# Side-chain recognition in a minibinder for UPF0102 protein C7377_0350

The target was UPF0102 protein C7377_0350 from Bacteroidia, possibly a single domain of it, and the binder was a helical protein of 90 residues.

Target sequence: MAEHNTLGKVGEIKAKEYLESKGYIIFHTNWRYKHKEIDLVALKNDILVFVEVKTRSFGGMQNARECITKSKMRFLIEAADAYVTMFNRPEEVRFDLLALTKSPSTIEIEHIENAFNALDI

Starting binder sequence: MNFGEKYSPYAEKVAEMMYEELEKTGDYFGVKLEDMAKKAYKKAIKELRENGINPDDFTDQEMDIVVFNTLFYFVKKVQKKRRKLEKLLQ

Co-folded model of the target and the binder:
């Protein structure tokens, strides 16, 4: 029972640690406003990055970019717009996917920068 | 005018003060945002009061906007410094 919540938290912690090791500063985790949700909000090199974290079972890594639907992309773009408006952010925006593949002994991470663009919808 | 825009000058000034403190230690790569958020909150309250603004009139959300805008200004300074230092180490 507690292991279910711990698994989700482990994935989020690993995602945050990974991005921090790459020079990102994480402003929010699990940002929520009304019905909008963003897994991670980060800043690096004057780019405001909205990150979707996807945790998968072993064998799912080959199609990481395809793990995000157009419906989810639109949801994230709307949430990012709300964030940018609320905090009056002037930075260029980027949408990333962080795909975590969990096996019994390891967590492997694929970071896809620019996984999609607001103009693609 | 957007709330964040109205109080942006105070947020920027607090970020400058925090950055000057960081310069004294030089620990640009050890910055933890949670610790900086506590500092930003305390310093922002003080700065607003010194300028005749009563932060008790802010909602919790409005105060969070000031604090996070301070952090954005601060982090942008830190990341700019990190880039300069990384170029020197190439």
């Amino acid at each position: 029972m507690a292991e279910h919540n711990t698994l989700g938290k482990v994935g989020e912690i690993k995602a945050k640690e990974y991005l921090e090791s790459k020079g990102y500063i994480i402003f929010h985790t699990n940002w929520r406003y009304k019905h909008k949700e963003i897994d991670l909000v980060a800043l690096k090199n004057d780019i405001l990055v909205f990150v979707e974290v996807k945790t998968r079972s072993f064998g799912g890594m080959q199609n990481a970019r395809e793990c995000i639907t157009k419906s989810k992309m639109r949801f994230l773009i709307e949430a990012a717009d709300a964030y940018v408006t609320m905090f009056n952010r002037p930075e260029e925006v980027r949408f990333d996917l962080l795909a975590l593949t969990k096996s019994p002994s390891t967590i492997e991470i694929e970071h896809i920068e620019n996984a999609f663009n607001a103009l693609d919808i | 005018m957007n709330f964040g825009e109205k109080y942006s000058p105070y947020a920027e000034k607090v970020a400058e003060m925090m950055y000057e403190e960081l310069e004294k230690t030089g620990d640009y790569f050890g910055v933890k945002l949670e610790d900086m958020a506590k500092k930003a909150y305390k310093k922002a309250i003080k700065e607003l009061r010194e300028n005749g603004i009563n932060p008790d009139d802010f909602t919790d959300q409005e105060m969070d906007i000031v604090v996070f805008n301070t952090l954005f200004y601060f982090v942008k300074k830190v990341q700019k410094k990190r880039r300069k230092l990384e170029k020197l180490l190439q």

The target site combined strand residues I25, F27, H28, L43 and L48 with helical residues Y83, M86 and F87. Polar loop residues, including N45, D46, N88, R89 and E91, bordered this largely hydrophobic surface. The binder's third helix supplied most of the contacts, with F68, L71, F72 and V75 gathered around target F27.

Nothing was measured experimentally: all structures and binding effects were computational predictions. Each step tested a mutation against the reference, meaning the best design up to that point.

## Step 1: L71M

After L71M, the binder was predicted to hold the target more loosely than the starting design did. Binder L71, in the third helix, had packed against target F27. Methionine is also hydrophobic, but its flexible, unbranched chain may have fitted the ring less well. The variant could not be placed reliably on the target, and leucine stayed.

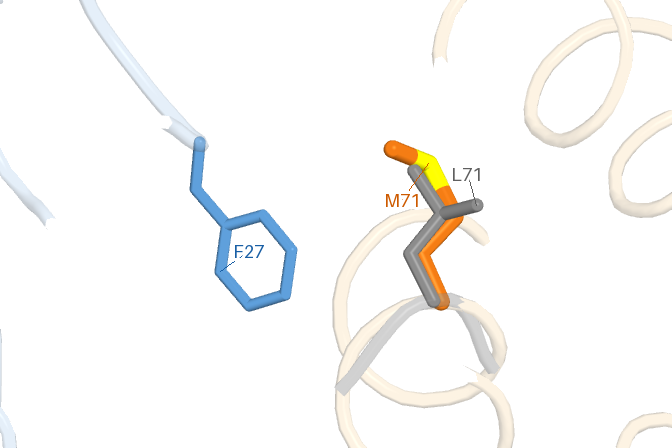
L71M beside target F27, with the old side chain in gray, the new one in orange and target residues in blue. Only one of the repeated predictions is pictured each time, with dashes for its possible hydrogen bonds; a bond that most other predictions lack is treated as absent in the text.

## Step 2: K76F

K76F made predicted binding far weaker. Binder K76 had formed a salt bridge with target E91, despite lying near the positively charged R89. Phenylalanine cannot pair with a carboxylate and probably suited this charged border poorly, although no dependable pose emerged to confirm this. Lysine was retained.

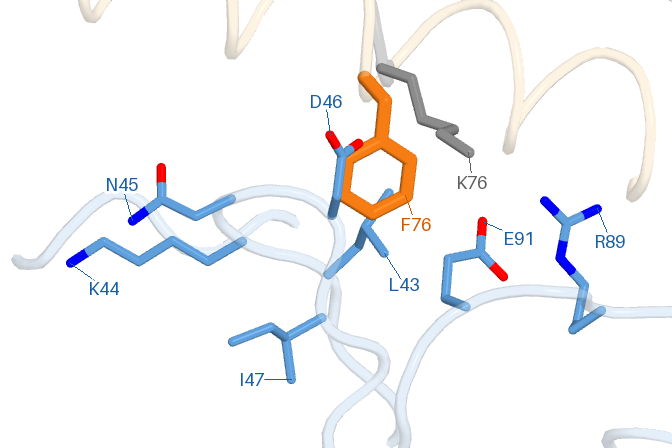
K76F superimposed on the reference pose, near target L43, D46, R89 and E91.

## Step 3: E5R

E5R, compared with the reference, was predicted to reduce affinity sharply. Binder E5, in the first helix, had rested against target N88. Arginine reversed the charge and added length, but the variant's position was uncertain, and the original packing contact did not explain so large a loss. Glutamate remained.

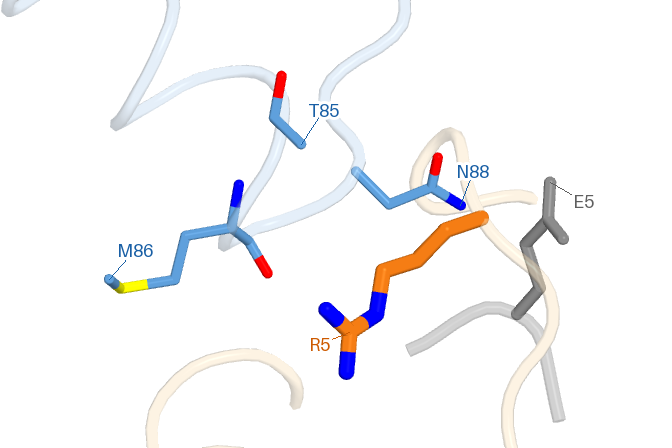
E5R superimposed on the reference pose, near target T85, M86 and N88.

## Step 4: R83H

The predicted result of R83H was a setback. Binder R83, late in the third helix, had packed against and hydrogen-bonded to target N45 while forming a salt bridge with D46. The shorter histidine ring may have fitted this loop poorly in this design, but no trustworthy arrangement was found. The mutation was dropped.

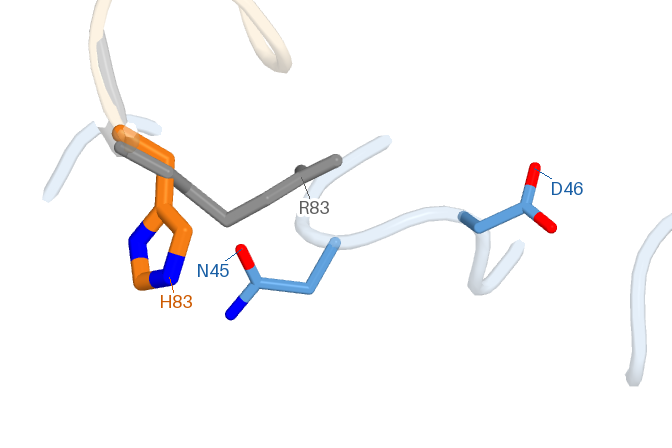
R83H beside target N45 and D46.

## Step 5: E34S

The model suggested that E34S left affinity lower than before. Binder E34, in the second helix, had only grazed target K16. Serine may have removed a useful electrostatic attraction, and it also favors helices less than glutamate does. With the variant's placement unresolved, neither explanation could be checked, and glutamate was kept.

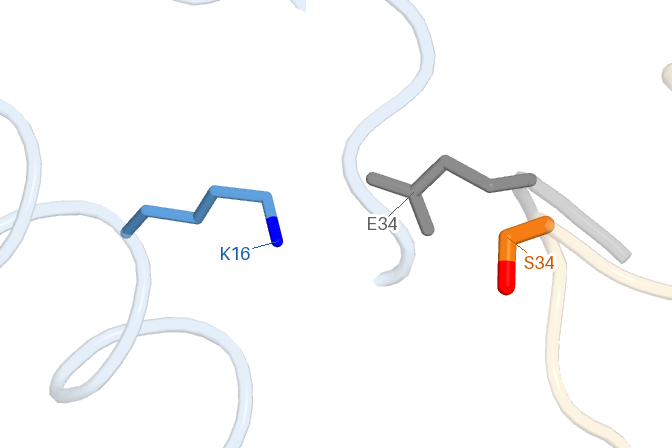
E34S beside target K16.

## Step 6: L33M

With L33M, the binder was expected to hold the target about as tightly as the reference did. Binder L33 had packed against target I25. Methionine preserved that contact and reached F27, while binder Q79 also settled against I25. The added packing brought no clear advantage, so the reference stood.

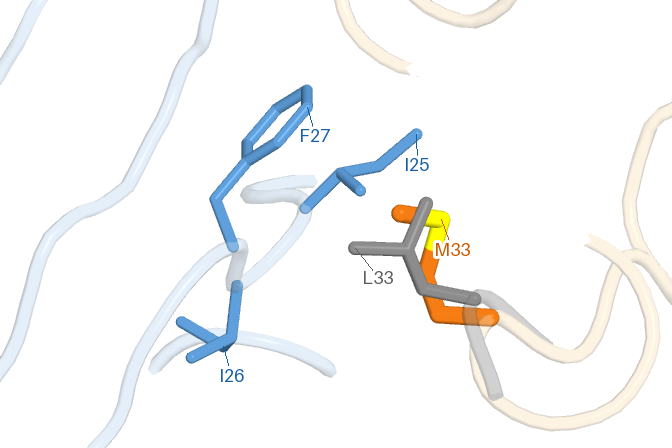
L33M beside target I25, I26 and F27.

## Step 7: K76D

K76D weakened computed binding and was discarded. Aspartate might have complemented target R89, but it replaced the binder's salt-bridge partner for target E91 with a like charge. The resulting pose was unreliable. Together with the larger loss from K76F, this suggested that pairing with E91 mattered more than avoiding R89.

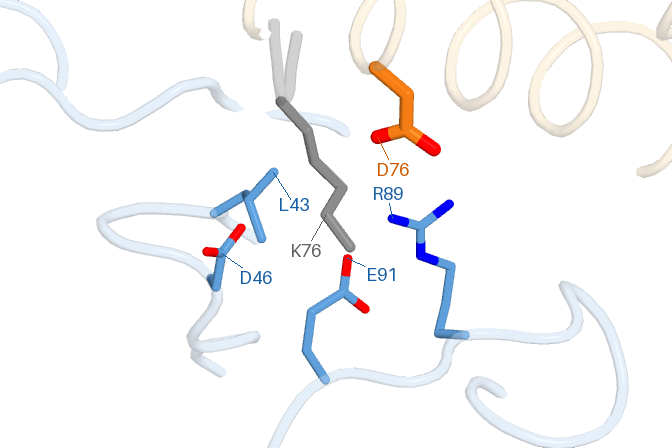
K76D among target L43, D46, R89 and E91.

## Step 8: G4A

Relative to the reference, G4A was predicted to enhance affinity. Binder G4 had made no persistent contact, whereas alanine packed against target F87 and N88. Binder N69 also gained a hydrogen bond to the backbone of target F87. The methyl group probably filled a small gap and may have steadied the start of the first helix. This variant became the reference.

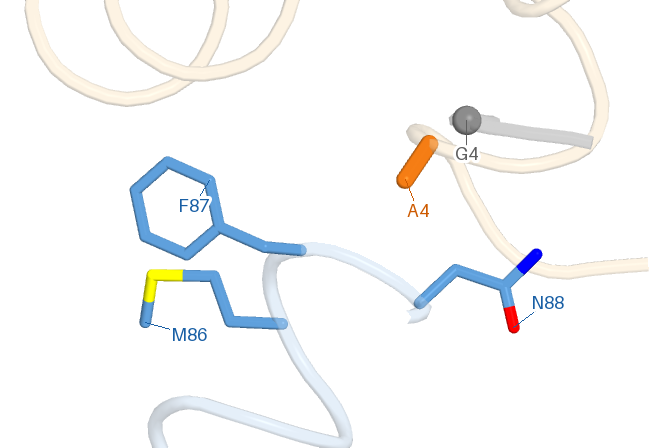
G4A beside target M86, F87 and N88.

## Step 9: Y73D

Y73D amounted to a predicted improvement. Binder Y73, in the third helix, had not consistently touched the target, while aspartate formed a salt bridge with target R89. An acid suited that neighbor, but the mutation also removed a bulky ring, so the new bridge was not necessarily the cause. The reference now carried G4A/Y73D.

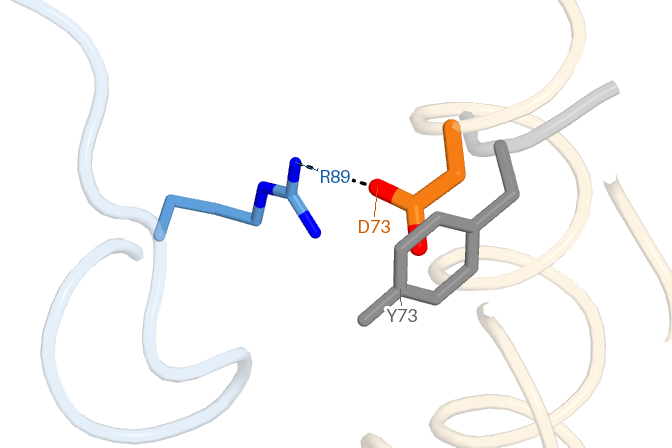
Y73D beside target R89.

## Step 10: Y19F

According to the model, Y19F left affinity about where it was. Neither ring at this position in the binder's first helix engaged the target, so removing the hydroxyl cost no interface contact. Tyrosine stayed.

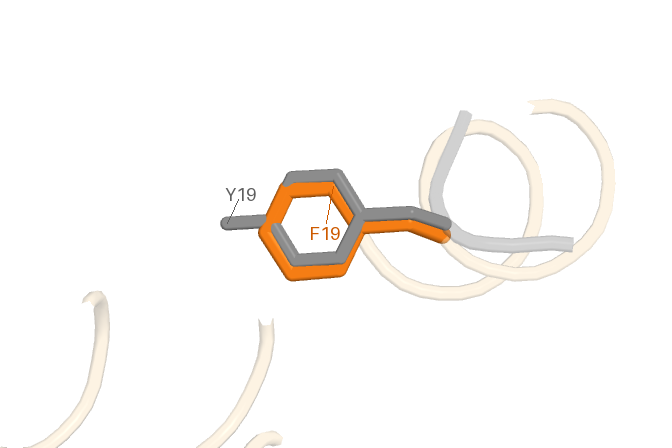
Y19F, with no target residue close enough to be drawn.

## Step 11: V75F

After V75F, the modelled binder gripped the target more tightly than the reference did. Phenylalanine packed against target I25 and F27, just as valine had, but its broad ring probably covered them more fully. Elsewhere, binder L33 reached target F27, and binder Q79 packed against target I25 and hydrogen-bonded to the backbone of G23. The reference became G4A/Y73D/V75F.

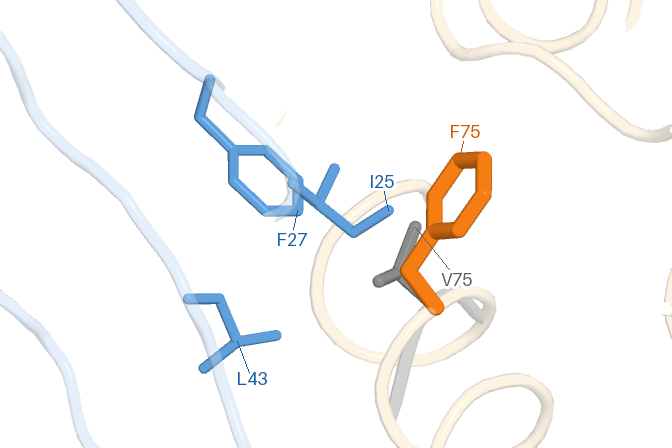
V75F beside target I25, F27 and L43.

## Step 12: F68L

F68L made no appreciable difference to predicted binding. Leucine retained the binder phenylalanine's contacts with target F27, H28 and F87, although binder Q61 and I65 lost their packing against target M86. Hydrophobic bulk apparently sufficed here without an aromatic ring. The reference kept phenylalanine.

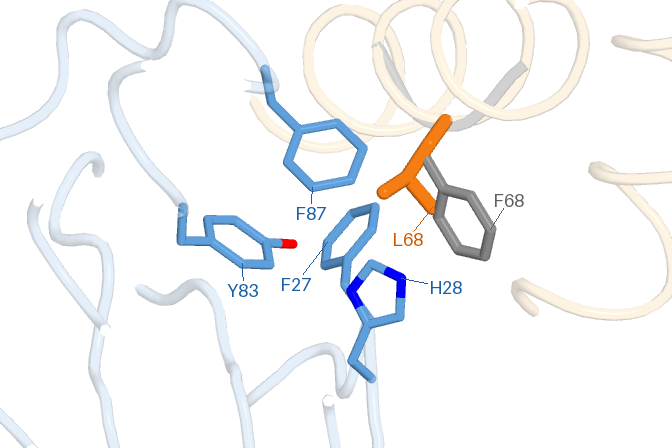
F68L among target F27, H28, Y83 and F87.

## Step 13: D64E

Compared with the reference, D64E was predicted to preserve affinity. Binder D64, early in the third helix, had only brushed target F87, while the longer glutamate hydrogen-bonded to target H28. Such a bond may gain little because both partners give up interactions with water. The mutation was not adopted.

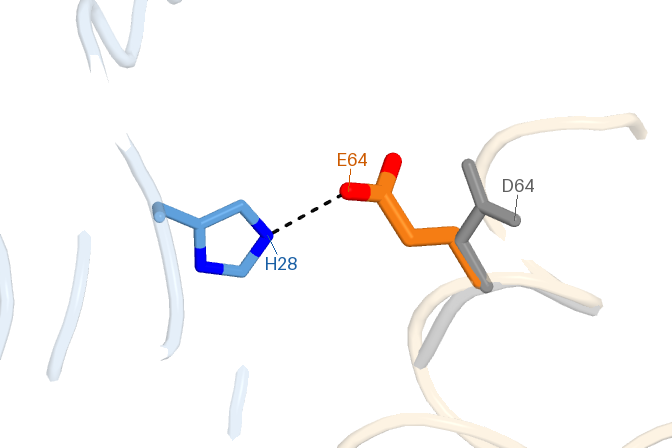
D64E beside target H28.

## Step 14: D73A

D73A was a neutral change in the predictions. Alanine lost the salt bridge to target R89 and made no lasting contact of its own. The bridge therefore seemed dispensable, and the earlier gain from Y73D may have come mainly from removing the binder's tyrosine. Aspartate remained in the reference.

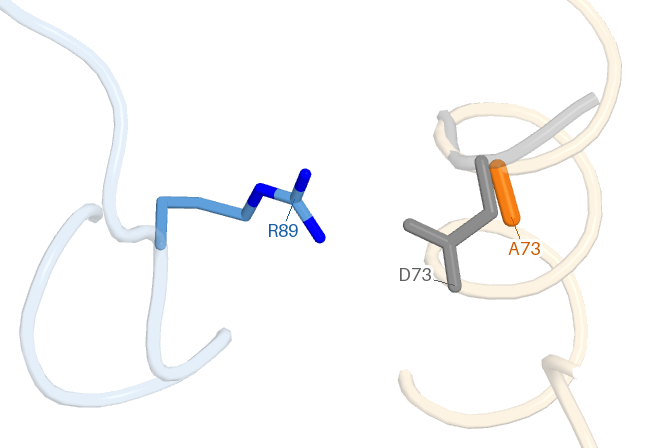
D73A beside target R89.

## Step 15: E12K

The calculations indicated that E12K left affinity essentially unchanged. Neither residue at this position in the binder's first helix made steady contact with the target, which probably explained why the charge reversal was tolerated. Glutamate was retained.

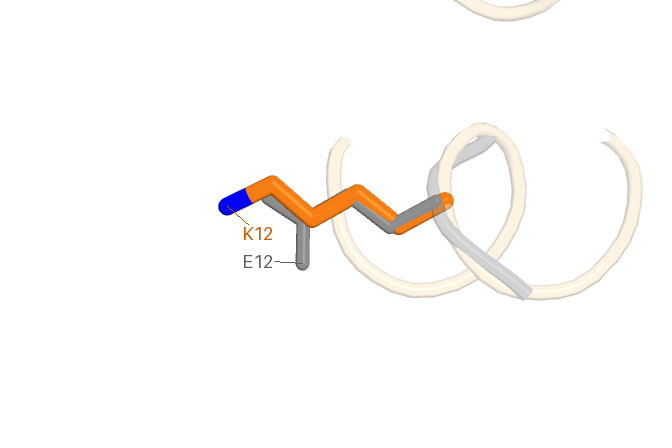
E12K, with no target residue within drawing range.

## Step 16: A4G

After A4G, the binder was predicted to hold the target far more loosely than the reference did. The reversion removed the methyl group that had packed against target F87 and N88, and the complex no longer had a well-defined pose. Alanine stayed, its value evident even with D73 and F75 present in the binder.

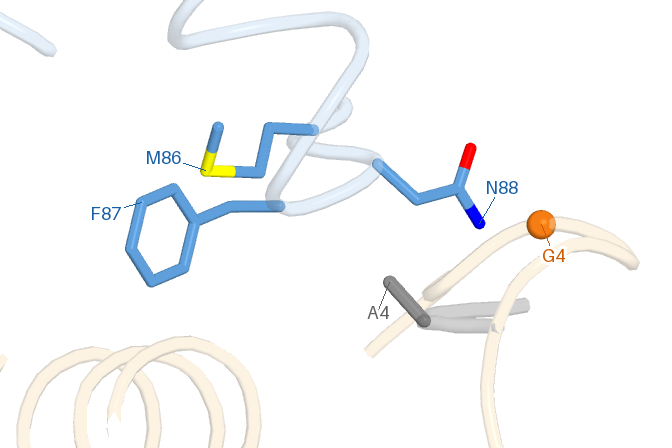
A4G superimposed on the reference pose, near target M86, F87 and N88.

## Step 17: R83E

R83E left predicted binding much the same and was not kept. In this reference, binder R83 packed against and hydrogen-bonded to target N45 but no longer bridged to D46. Glutamate made only glancing contact with N45, and binder Q79 lost its hydrogen bond to that residue's backbone. Arginine thus appeared inessential here; the earlier R83H loss may have reflected histidine's shape or the different binder background.

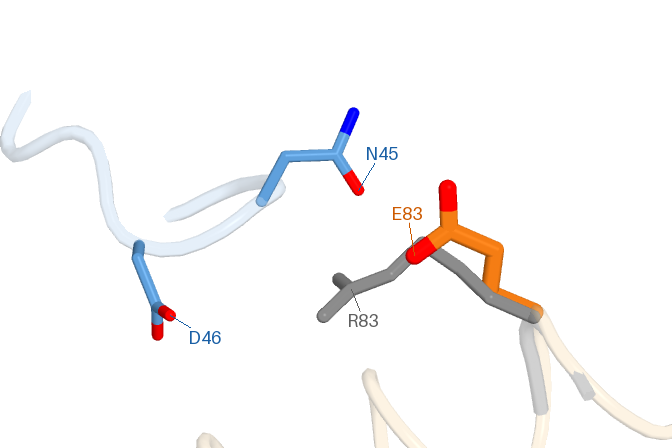
R83E beside target N45 and D46.

## Step 18: A4E

A4E was predicted to reduce affinity relative to the reference and was set aside. Glutamate kept alanine's contact with target N88 but lost that with F87. The hydrogen bonds from binder N2 and N69 to the backbone of target T85 and F87, respectively, disappeared, as did the bridge from binder D73 to target R89. A long, charged side chain probably disturbed a close fit suited to a methyl group.

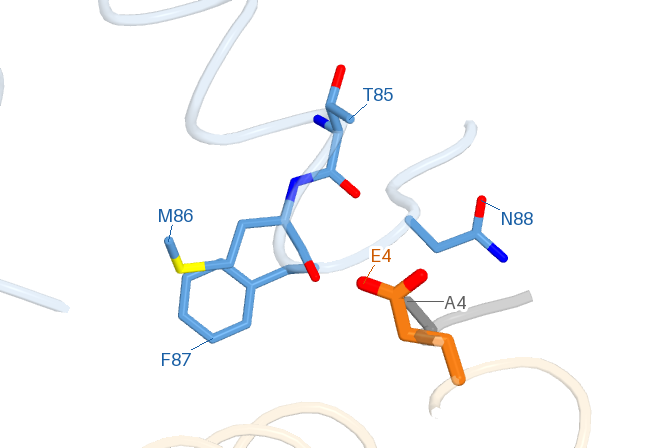
A4E beside target T85, M86, F87 and N88.

## The resulting design

The best design overall carried G4A/Y73D/V75F. It was predicted to bind far better than the starting design, and its interface was modelled with confidence.

Final binder sequence: MNFAEKYSPYAEKVAEMMYEELEKTGDYFGVKLEDMAKKAYKKAIKELRENGINPDDFTDQEMDIVVFNTLFDFFKKVQKKRRKLEKLLQ

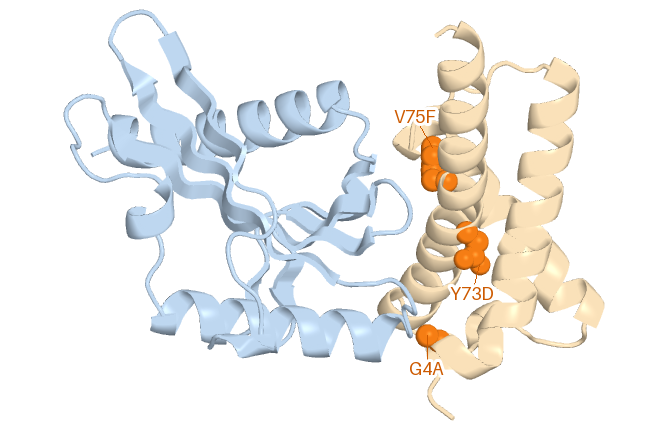
The final complex, with the target in pale blue, the binder in pale orange and the side chains that differ from the start as orange spheres.

## What the target favors

The predictions favored a hydrophobic face around target F27, formed by binder L33, F68, L71, F72 and F75. Against target I25 and F27, phenylalanine outperformed valine at position 75. Position 68 accepted leucine and position 33 methionine, but position 71 preferred leucine to methionine. Binder F72, which also contacted target L48, Y83 and R89, was never varied.

Beside target F87 and N88, the predictions favored a small nonpolar side chain at binder position 4, with alanine preferred to both glutamate and glycine. At the polar border they favored binder K76 opposite target E91, E5 against target N88, and E34 near target K16, with which it formed a salt bridge in the final model. Binder N2, N69 and Q79 added hydrogen bonds to the target backbone, though their importance was not tested directly.

Binder position 73 did better with aspartate than tyrosine, and alanine served about as well as aspartate. Position 83 tolerated glutamate in the final design, and positions 12, 19 and 64 were indifferent to the mutations tried. The predictions argued most strongly against glycine at 4, arginine at 5 and phenylalanine at 76, and also against serine at 34, aspartate at 76 and, in the starting design, histidine at 83.